# Mutating a minibinder against a Dabb family protein

The target is a Dabb family protein from Propionibacteriales, and the sequence used here may represent one domain of it. Its binding site spans helices, strands and loops, combining aromatic and other nonpolar side chains with many acidic ones.

Target sequence: MSMLAGPRVRHTVVFALRHPAGSAEEASFLEALATLAEIDGVEELQVAREVSPKNEYTHAVAMEFADEQAYRTYDADPRHQGFVTERWDAEVSAFLEVDTVALEG

Starting binder, a helical protein of 89 residues: DEYRREIRALEAAGLEVVARIAAEGGSDAAILRAADFYEEATRLLREILARFGDPPEAREEILAQIRRAQNWAYFYRRRLVRRGVLPPR

A model of the two together, with the target as the first chain:
Amino acid sequence: MSMLAGPRVRHTVVFALRHPAGSAEEASFLEALATLAEIDGVEELQVAREVSPKNEYTHAVAMEFADEQAYRTYDADPRHQGFVTERWDAEVSAFLEVDTVALEG
Amino acid sequence: DEYRREIRALEAAGLEVVARIAAEGGSDAAILRAADFYEEATRLLREILARFGDPPEAREEILAQIRRAQNWAYFYRRRLVRRGVLPPR
């Protein structure tokens, strides 16, 4: 088991979609979300199902950045901003963002 | 069931505000209106909680809507802070 090391940032969002489970629209959204892995600085991007019965979320996306600057560069990247404006804003019904750093930092 | 109608009206208004972000090309003005909308929606949802939240089922539903509105308000405000349009809180 490993801990986050040094200046690394882990960016995690649990979310639910307005699209029905199993729909073509759901699949299209998840495919578009996965393309964010292509943005420079994004590391270890994973999209997964959220399965806890204790919350309303259905999916999670997680990614890591070498440091805060890499995270900020990603945040400002036009491909990320375009995804947010074109897909995220309209298609996500609920979410919770969990950004984590090393315990010793 | 009156609180559910009020919540649905807020959700419909939110979808309209959000749709204008894409329609205006992700403009700062459209994002600011969305941030302002969800900050106001949070306040209105707290009023709904005070008026209708005594039954546990209603309370839980309204609290969930408050959490959603707060997350959207934070999301849009932070987007503008990162663009230099608004100061950090």

All structures and binding effects described here are inferred by computation, and none has been measured. Each step mutates the running best, initially the starting binder, and is compared with it.

## Step 1: A12E

Binder Ala12, in helix 1, has no lasting contact with the target. Relative to the running best, A12E is predicted to make an equivalent binder. Glu12 finds no partner either, so the added charge seems to matter little here. The starting binder remains the running best.

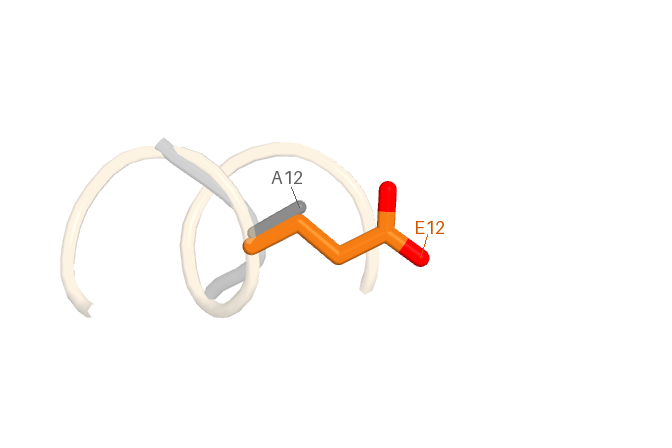
A12E, with no target residue near enough to draw; close-ups show the old side chain in gray, the new one in orange and target residues in blue. Only one of the repeated predictions is pictured each time, with dashes for its possible hydrogen bonds; the discussion ignores those that don't recur across predictions.

## Step 2: I21M/N71D/F75L

Binder Ile21, in helix 1, grazes target Thr85 and Asp89. In helix 3, Asn71 lies against target Phe95 and hydrogen-bonds to its backbone, while Phe75 packs against target Val84, Trp88 and Phe95.

The computed outcome of I21M/N71D/F75L is a greatly destabilized complex. The variant cannot be placed reliably on the target, so its contacts are unknown and no single mutation can be blamed. It is dropped.

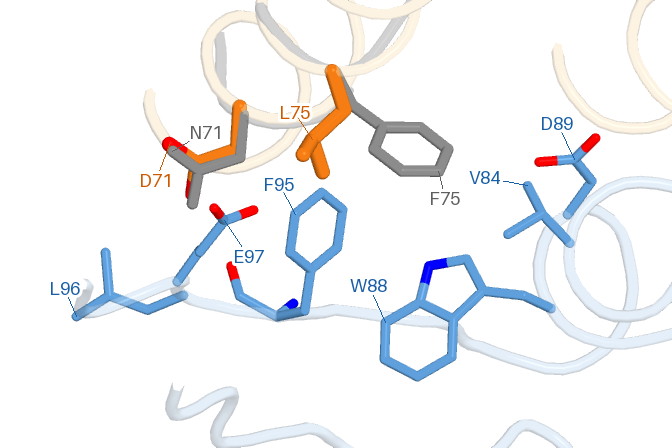
F75L and N71D, overlaid on the earlier pose, near target Val84, Trp88 and Phe95.

## Step 3: L15Y/R68E/R83N

Binder Leu15, in helix 1, rests against target Arg18. In helix 3, Arg68 forms a salt bridge with target Glu56 and packs against Ala94, and Arg83 hydrogen-bonds to target Gln81.

If L15Y/R68E/R83N were made, binding would probably be severely compromised. No dependable pose emerges, and the variant is set aside. A glutamate facing Glu56 could turn attraction into repulsion, although the other two mutations may also contribute.

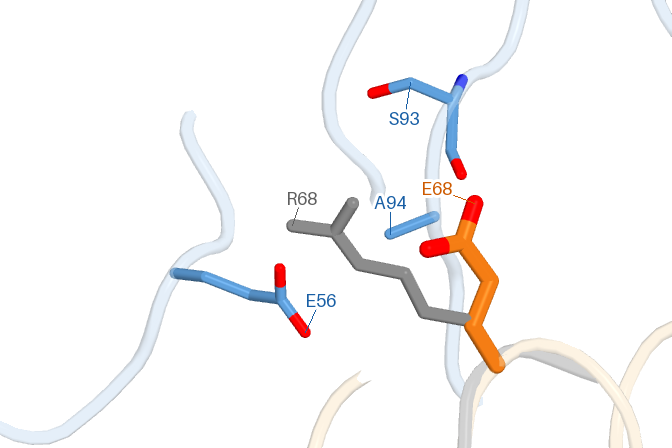
R68E, overlaid on the earlier pose, with target Glu56, Ser93 and Ala94.

## Step 4: I21L

Binder Ile21 only brushes target Thr85 and Asp89. The predicted grip of the I21L variant on the target tightens.

Leu21 packs against Thr85, and binder Val18 gains a contact with target Ala90. Leucine has the same size as isoleucine but branches farther from the backbone, which may let helix 1 settle more snugly against the target. I21L is carried forward in the new running best.

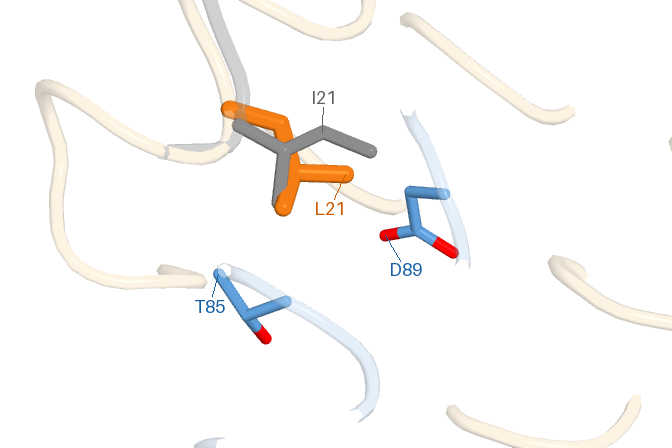
I21L beside target Thr85 and Asp89.

## Step 5: R68M/N71V/W72Q

In helix 3, binder Arg68 pairs with target Glu56, and Asn71 bonds to the backbone of target Phe95. Binder Trp72 nestles among target Trp88, Asp89, Val92 and Phe95.

Relative to the running best, R68M/N71V/W72Q makes a far poorer binder in the model, with no trustworthy pose. Losing a charge, a hydrogen-bonding amide and a large aromatic ring together plausibly leaves too little to anchor the helix. The running best stands.

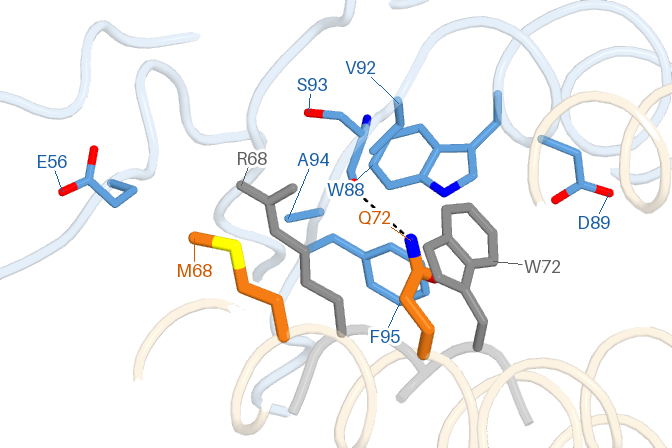
W72Q and R68M with target Glu56, Trp88, Val92, Ala94 and Phe95.

## Step 6: N71D

This time binder Asn71, which touches target Phe95 and bonds to its backbone, changes alone. The predicted outcome of N71D is strong destabilization of the complex, and it is rejected.

The variant has no well-defined pose. Aspartate resembles asparagine in shape, but its side chain cannot donate a hydrogen bond and brings negative charge to an acidic site. Either difference could explain the loss. This mutation alone could also account for the result of step 2.

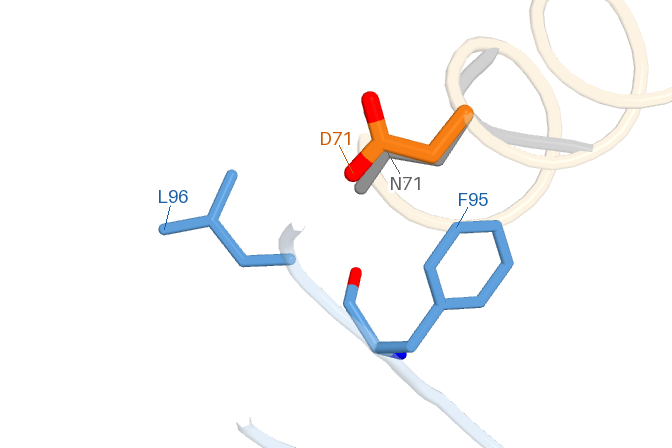
N71D, overlaid on the earlier pose, beside target Phe95 and Leu96.

## Step 7: W72Y/F75E/R82E

Binder Trp72 and Phe75 both pack against target Trp88 and Phe95. Farther along helix 3, Arg82 leans on target Asp75 and forms a salt bridge with it, though it also lies near the like-charged target Arg72.

If W72Y/F75E/R82E were made, binding would be expected to suffer badly. The model finds no convincing placement, and the variant is discarded. A smaller ring, a charge against the nonpolar patch and an acid facing Asp75 are all possible causes.

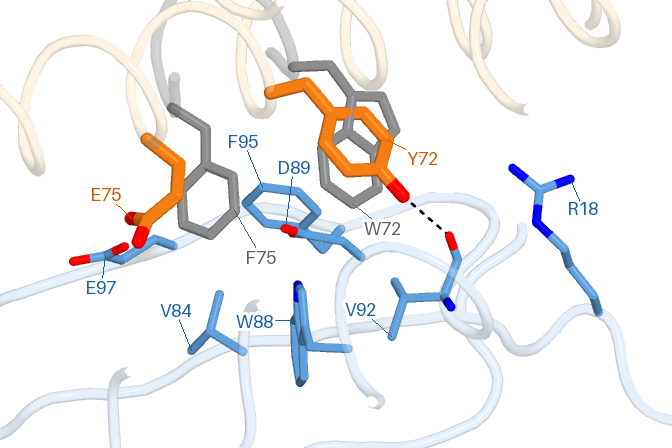
W72Y and F75E near target Val84, Trp88, Val92 and Phe95.

## Step 8: F75I/Y76R/R79E

Binder Phe75 covers target Val84, Trp88 and Phe95. Its helix 3 neighbors both engage target Asp89, Tyr76 through packing and a hydrogen bond, and Arg79 through a salt bridge.

The modelled grip of the F75I/Y76R/R79E variant loosens. Ile75 keeps only the Phe95 contact. Arg76 forms a salt bridge with Asp89, but Glu79 sits near the like-charged target Asp75. Binder Arg82 leaves Asp75 for target Ala76, and Leu21 loses Thr85. The new salt bridge apparently cannot offset the repulsion and rearrangement, and the variant is not kept.

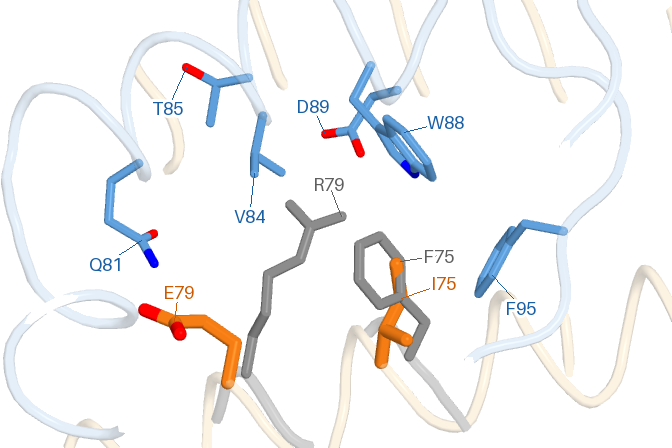
F75I and R79E with target Gln81, Val84, Trp88, Asp89 and Phe95.

## Step 9: L21T/W72Y/R79H

Binder Leu21 rests on target Thr85, Trp72 lies against the patch around target Trp88 and Phe95, and Arg79 pairs with target Asp89.

Relative to the running best, L21T/W72Y/R79H is predicted to make a much weaker binder, and its pose is uncertain. Each replacement is smaller, and histidine is mostly uncharged at neutral pH, so packing and charge pairing may both suffer. None of the three is retained.

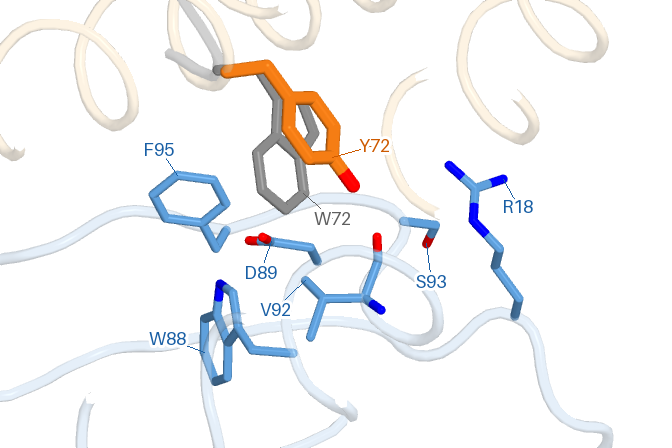
W72Y, overlaid on the earlier pose, with target Trp88, Asp89, Val92 and Phe95.

## Step 10: V18L/R68Q/R79Q

Binder Val18, in helix 1, packs against target Asp89 and Ala90. Binder Arg68 and Arg79 form salt bridges with target Glu56 and Asp89, respectively.

The computed outcome of V18L/R68Q/R79Q is a far less stable complex, without a reliable pose. Glutamine can form hydrogen bonds but cannot supply arginine's charge, and the larger leucine might crowd the interface. These effects cannot be separated, and the running best is unchanged.

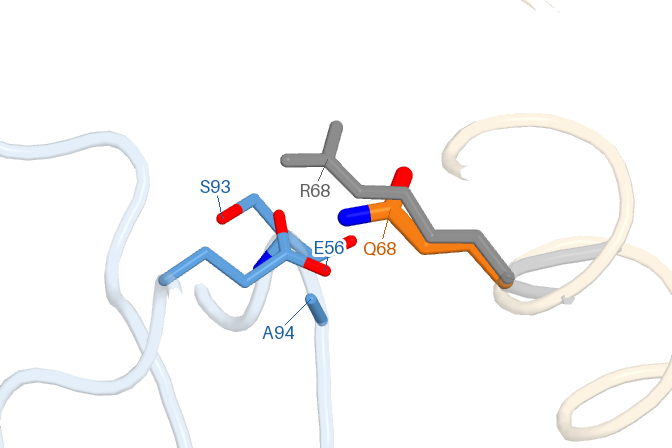
R68Q, overlaid on the earlier pose, near target Glu56, Ser93 and Ala94.

## Step 11: R78Q

Binder Arg78, in helix 3, forms a salt bridge with Glu97 on a target strand. If R78Q were made, binding would probably be sharply reduced.

Gln78 holds no persistent contact with the target. Because it is the only mutation, it offers good evidence that this position needs arginine's reach, its positive charge or both. Arg78 stays.

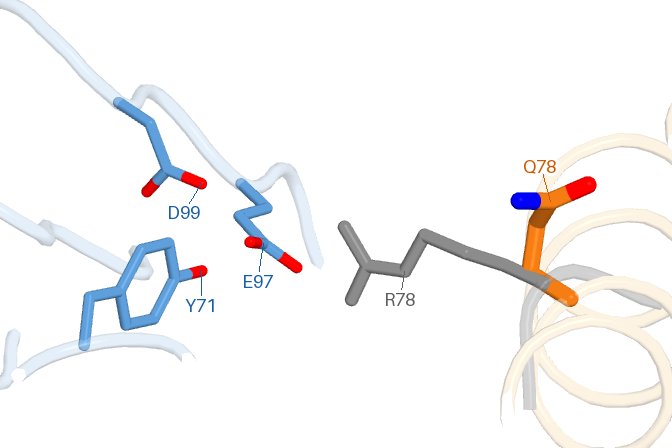
R78Q with target Tyr71, Glu97 and Asp99.

## Step 12: A64R

Binder Ala64 lies one helical turn before Arg68 and makes no regular contact with the target. The grip of the A64R variant is predicted to tighten.

Arg64 packs against Glu56 in a target loop. No salt bridge is assigned to this pair, so the gain may come from added contact and a more general attraction to the acidic surface. The running best now carries I21L/A64R.

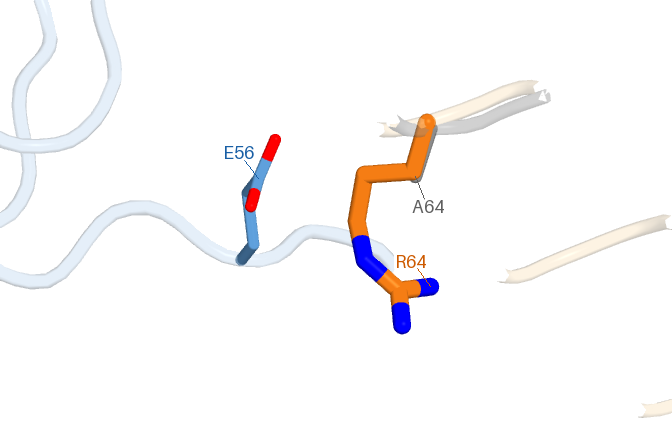
A64R beside target Glu56.

## Step 13: N71D

N71D returns, now in a binder containing Arg64, where Asn71 still packs against target Phe95 and bonds to its backbone. Relative to the running best, the mutation makes a far poorer binder by prediction.

Once again no secure pose is found. The added arginine does not appear to compensate for replacing the amide, so Asn71 is kept.

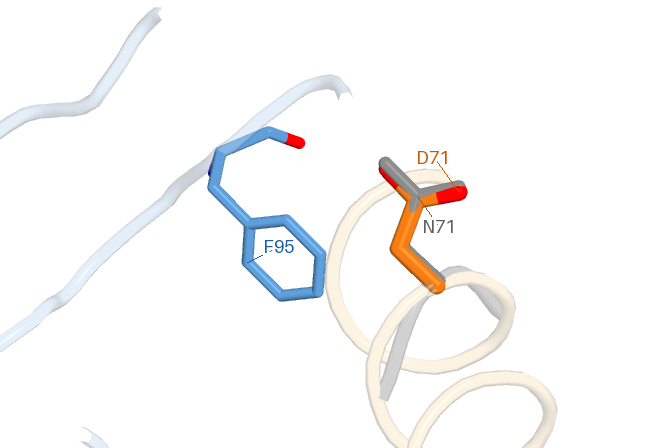
N71D, overlaid on the earlier pose, next to target Phe95.

## Step 14: R46A/N71D/F75S

Binder Arg46, in helix 2, has no stable target contact. Binder Asn71 engages target Phe95, and Phe75 lies against target Val84, Trp88 and Phe95.

The predicted outcome of R46A/N71D/F75S is a severely destabilized complex whose arrangement is unresolved. Since N71D does this alone, the result says little about its two companions. The variant goes no further.

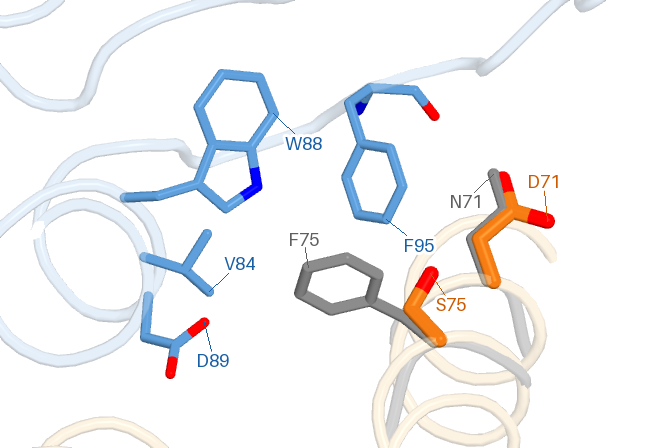
F75S and N71D, overlaid on the earlier pose, with target Val84, Trp88, Asp89 and Phe95.

## Step 15: V17I

Binder Val17, in helix 1, makes no sustained contact with the target. If V17I were made, binding would probably be essentially untouched.

Ile17 does not engage the target either, so its extra carbon seems to add nothing to the interface. The running best keeps valine.

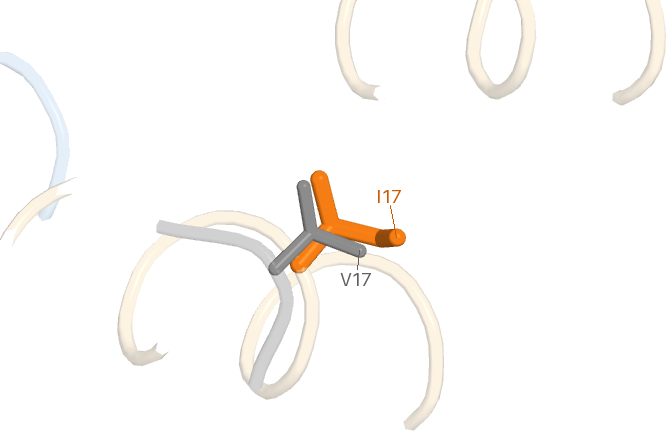
V17I, with no target residue close enough to show.

## Step 16: A22R

Binder Ala22, in helix 1, just skims target Thr85. The computed grip of the A22R variant neither tightens nor loosens appreciably.

Arg22 packs against target Glu86 and forms a salt bridge with it, so the contacts do not explain the unchanged result. Perhaps the cost of ordering and desolvating the side chains cancels the attraction. A22R is not adopted.

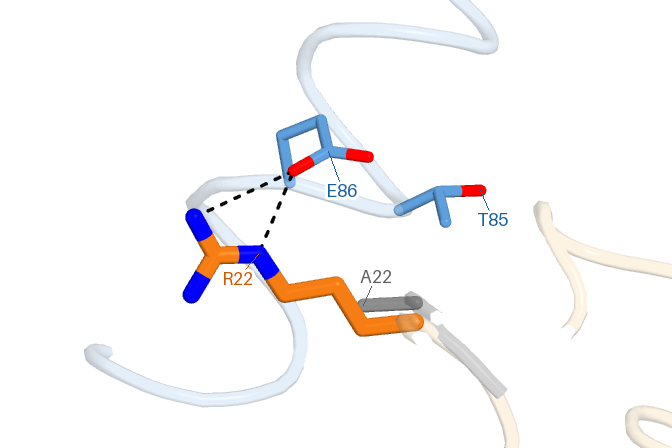
A22R with target Thr85 and Glu86.

## Step 17: E11P

Binder Glu11, in helix 1, forms a salt bridge with target Arg18. Relative to the running best, E11P is expected to make a much poorer binder.

Pro11 scarcely reaches Arg18, and binder Leu21 loses its packing on target Thr85. Proline removes the charge and lacks the backbone hydrogen that helices rely on, so the more distant loss may reflect a disturbed helix 1. Glu11 is retained.

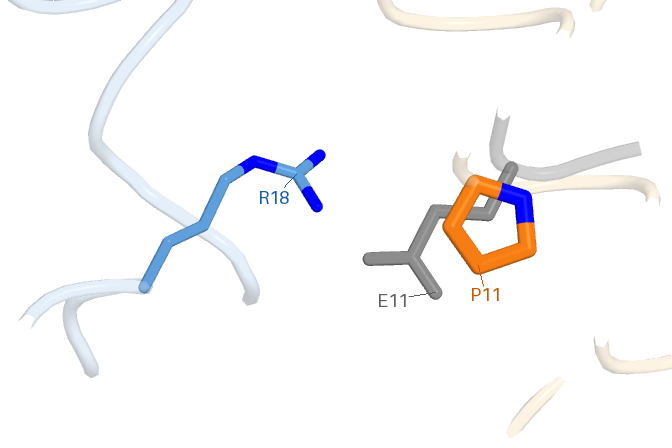
E11P beside target Arg18.

## Step 18: Y3R/A9R/F75S

Binder Tyr3 and Ala9, early in helix 1, have no consistent target contacts. Binder Phe75 packs against target Val84, Trp88 and Phe95.

The predicted outcome of Y3R/A9R/F75S is a more stable complex. Neither new arginine settles on the target, and Ser75 touches only Phe95, so the contacts do not account for the gain. Extra positive charge might attract the acidic target from a distance, but no mutation can be credited individually. The large ring at position 75 is evidently dispensable in this combination. All three mutations join the running best.

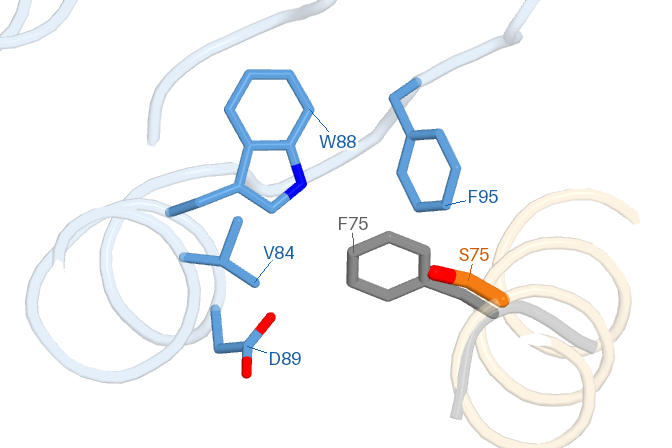
F75S with target Val84, Trp88, Asp89 and Phe95.

## Step 19: R83L

In the running best, binder Arg83, in helix 3, only lightly touches target Gln81. If R83L were made, binding would probably be compromised.

Leu83 has no lasting target contact, and binder Leu21 again loses target Thr85. So faint an original contact hardly explains the decline, which may instead reflect lost positive charge or a shifted pose. Arg83 stays.

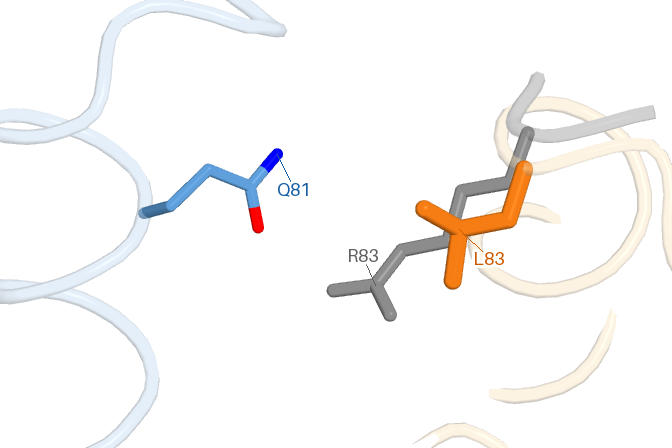
R83L near target Gln81.

## The resulting design

The best design overall comes from step 18 and carries Y3R/A9R/I21L/A64R/F75S. It is predicted to bind far better than the starting binder, with a confidently modelled interface.

Final sequence: DERRREIRRLEAAGLEVVARLAAEGGSDAAILRAADFYEEATRLLREILARFGDPPEAREEILRQIRRAQNWAYSYRRRLVRRGVLPPR

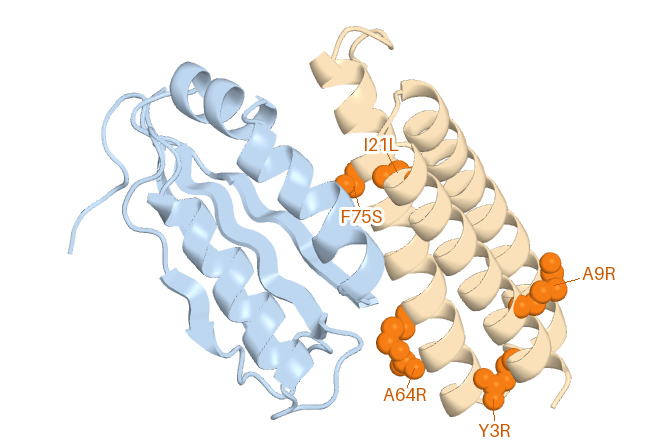
The whole final complex, with the target in pale blue, the binder in pale orange and side chains that differ from the start as orange spheres.

## What this target wants from a binder

The predictions favor an interface carried mainly by helix 3. At its center, binder Asn71 offers a neutral amide to the backbone of target Phe95, Trp72 lays a large ring against target Trp88, Val92 and Phe95, and Tyr76 hydrogen-bonds to target Asp89. The evidence for Asn71 is direct, whereas Trp72 and Tyr76 change only in combinations. Position 75 can be as small as serine, at least alongside Arg3 and Arg9.

Around this center, the models favor long, positive side chains. Binder Arg64 packs against target Glu56, with which Arg67 and Arg68 form salt bridges. Arg78 pairs with target Glu97 and Asp99, Arg79 with Asp89, and Arg82 with Asp75, while also hydrogen-bonding to target Tyr71. Helix 1 adds nonpolar support, with Leu15 on target Arg18, Val18 on Asp89 and Ala90, and Leu21 on Thr85.

The predictions argue against aspartate at binder position 71, glutamine at 78, leucine at 83 and proline at 11. Less directly, they discourage shrinking Trp72 or placing acids along the binding face of helix 3. An added salt bridge, as at position 22, does not by itself guarantee better predicted binding.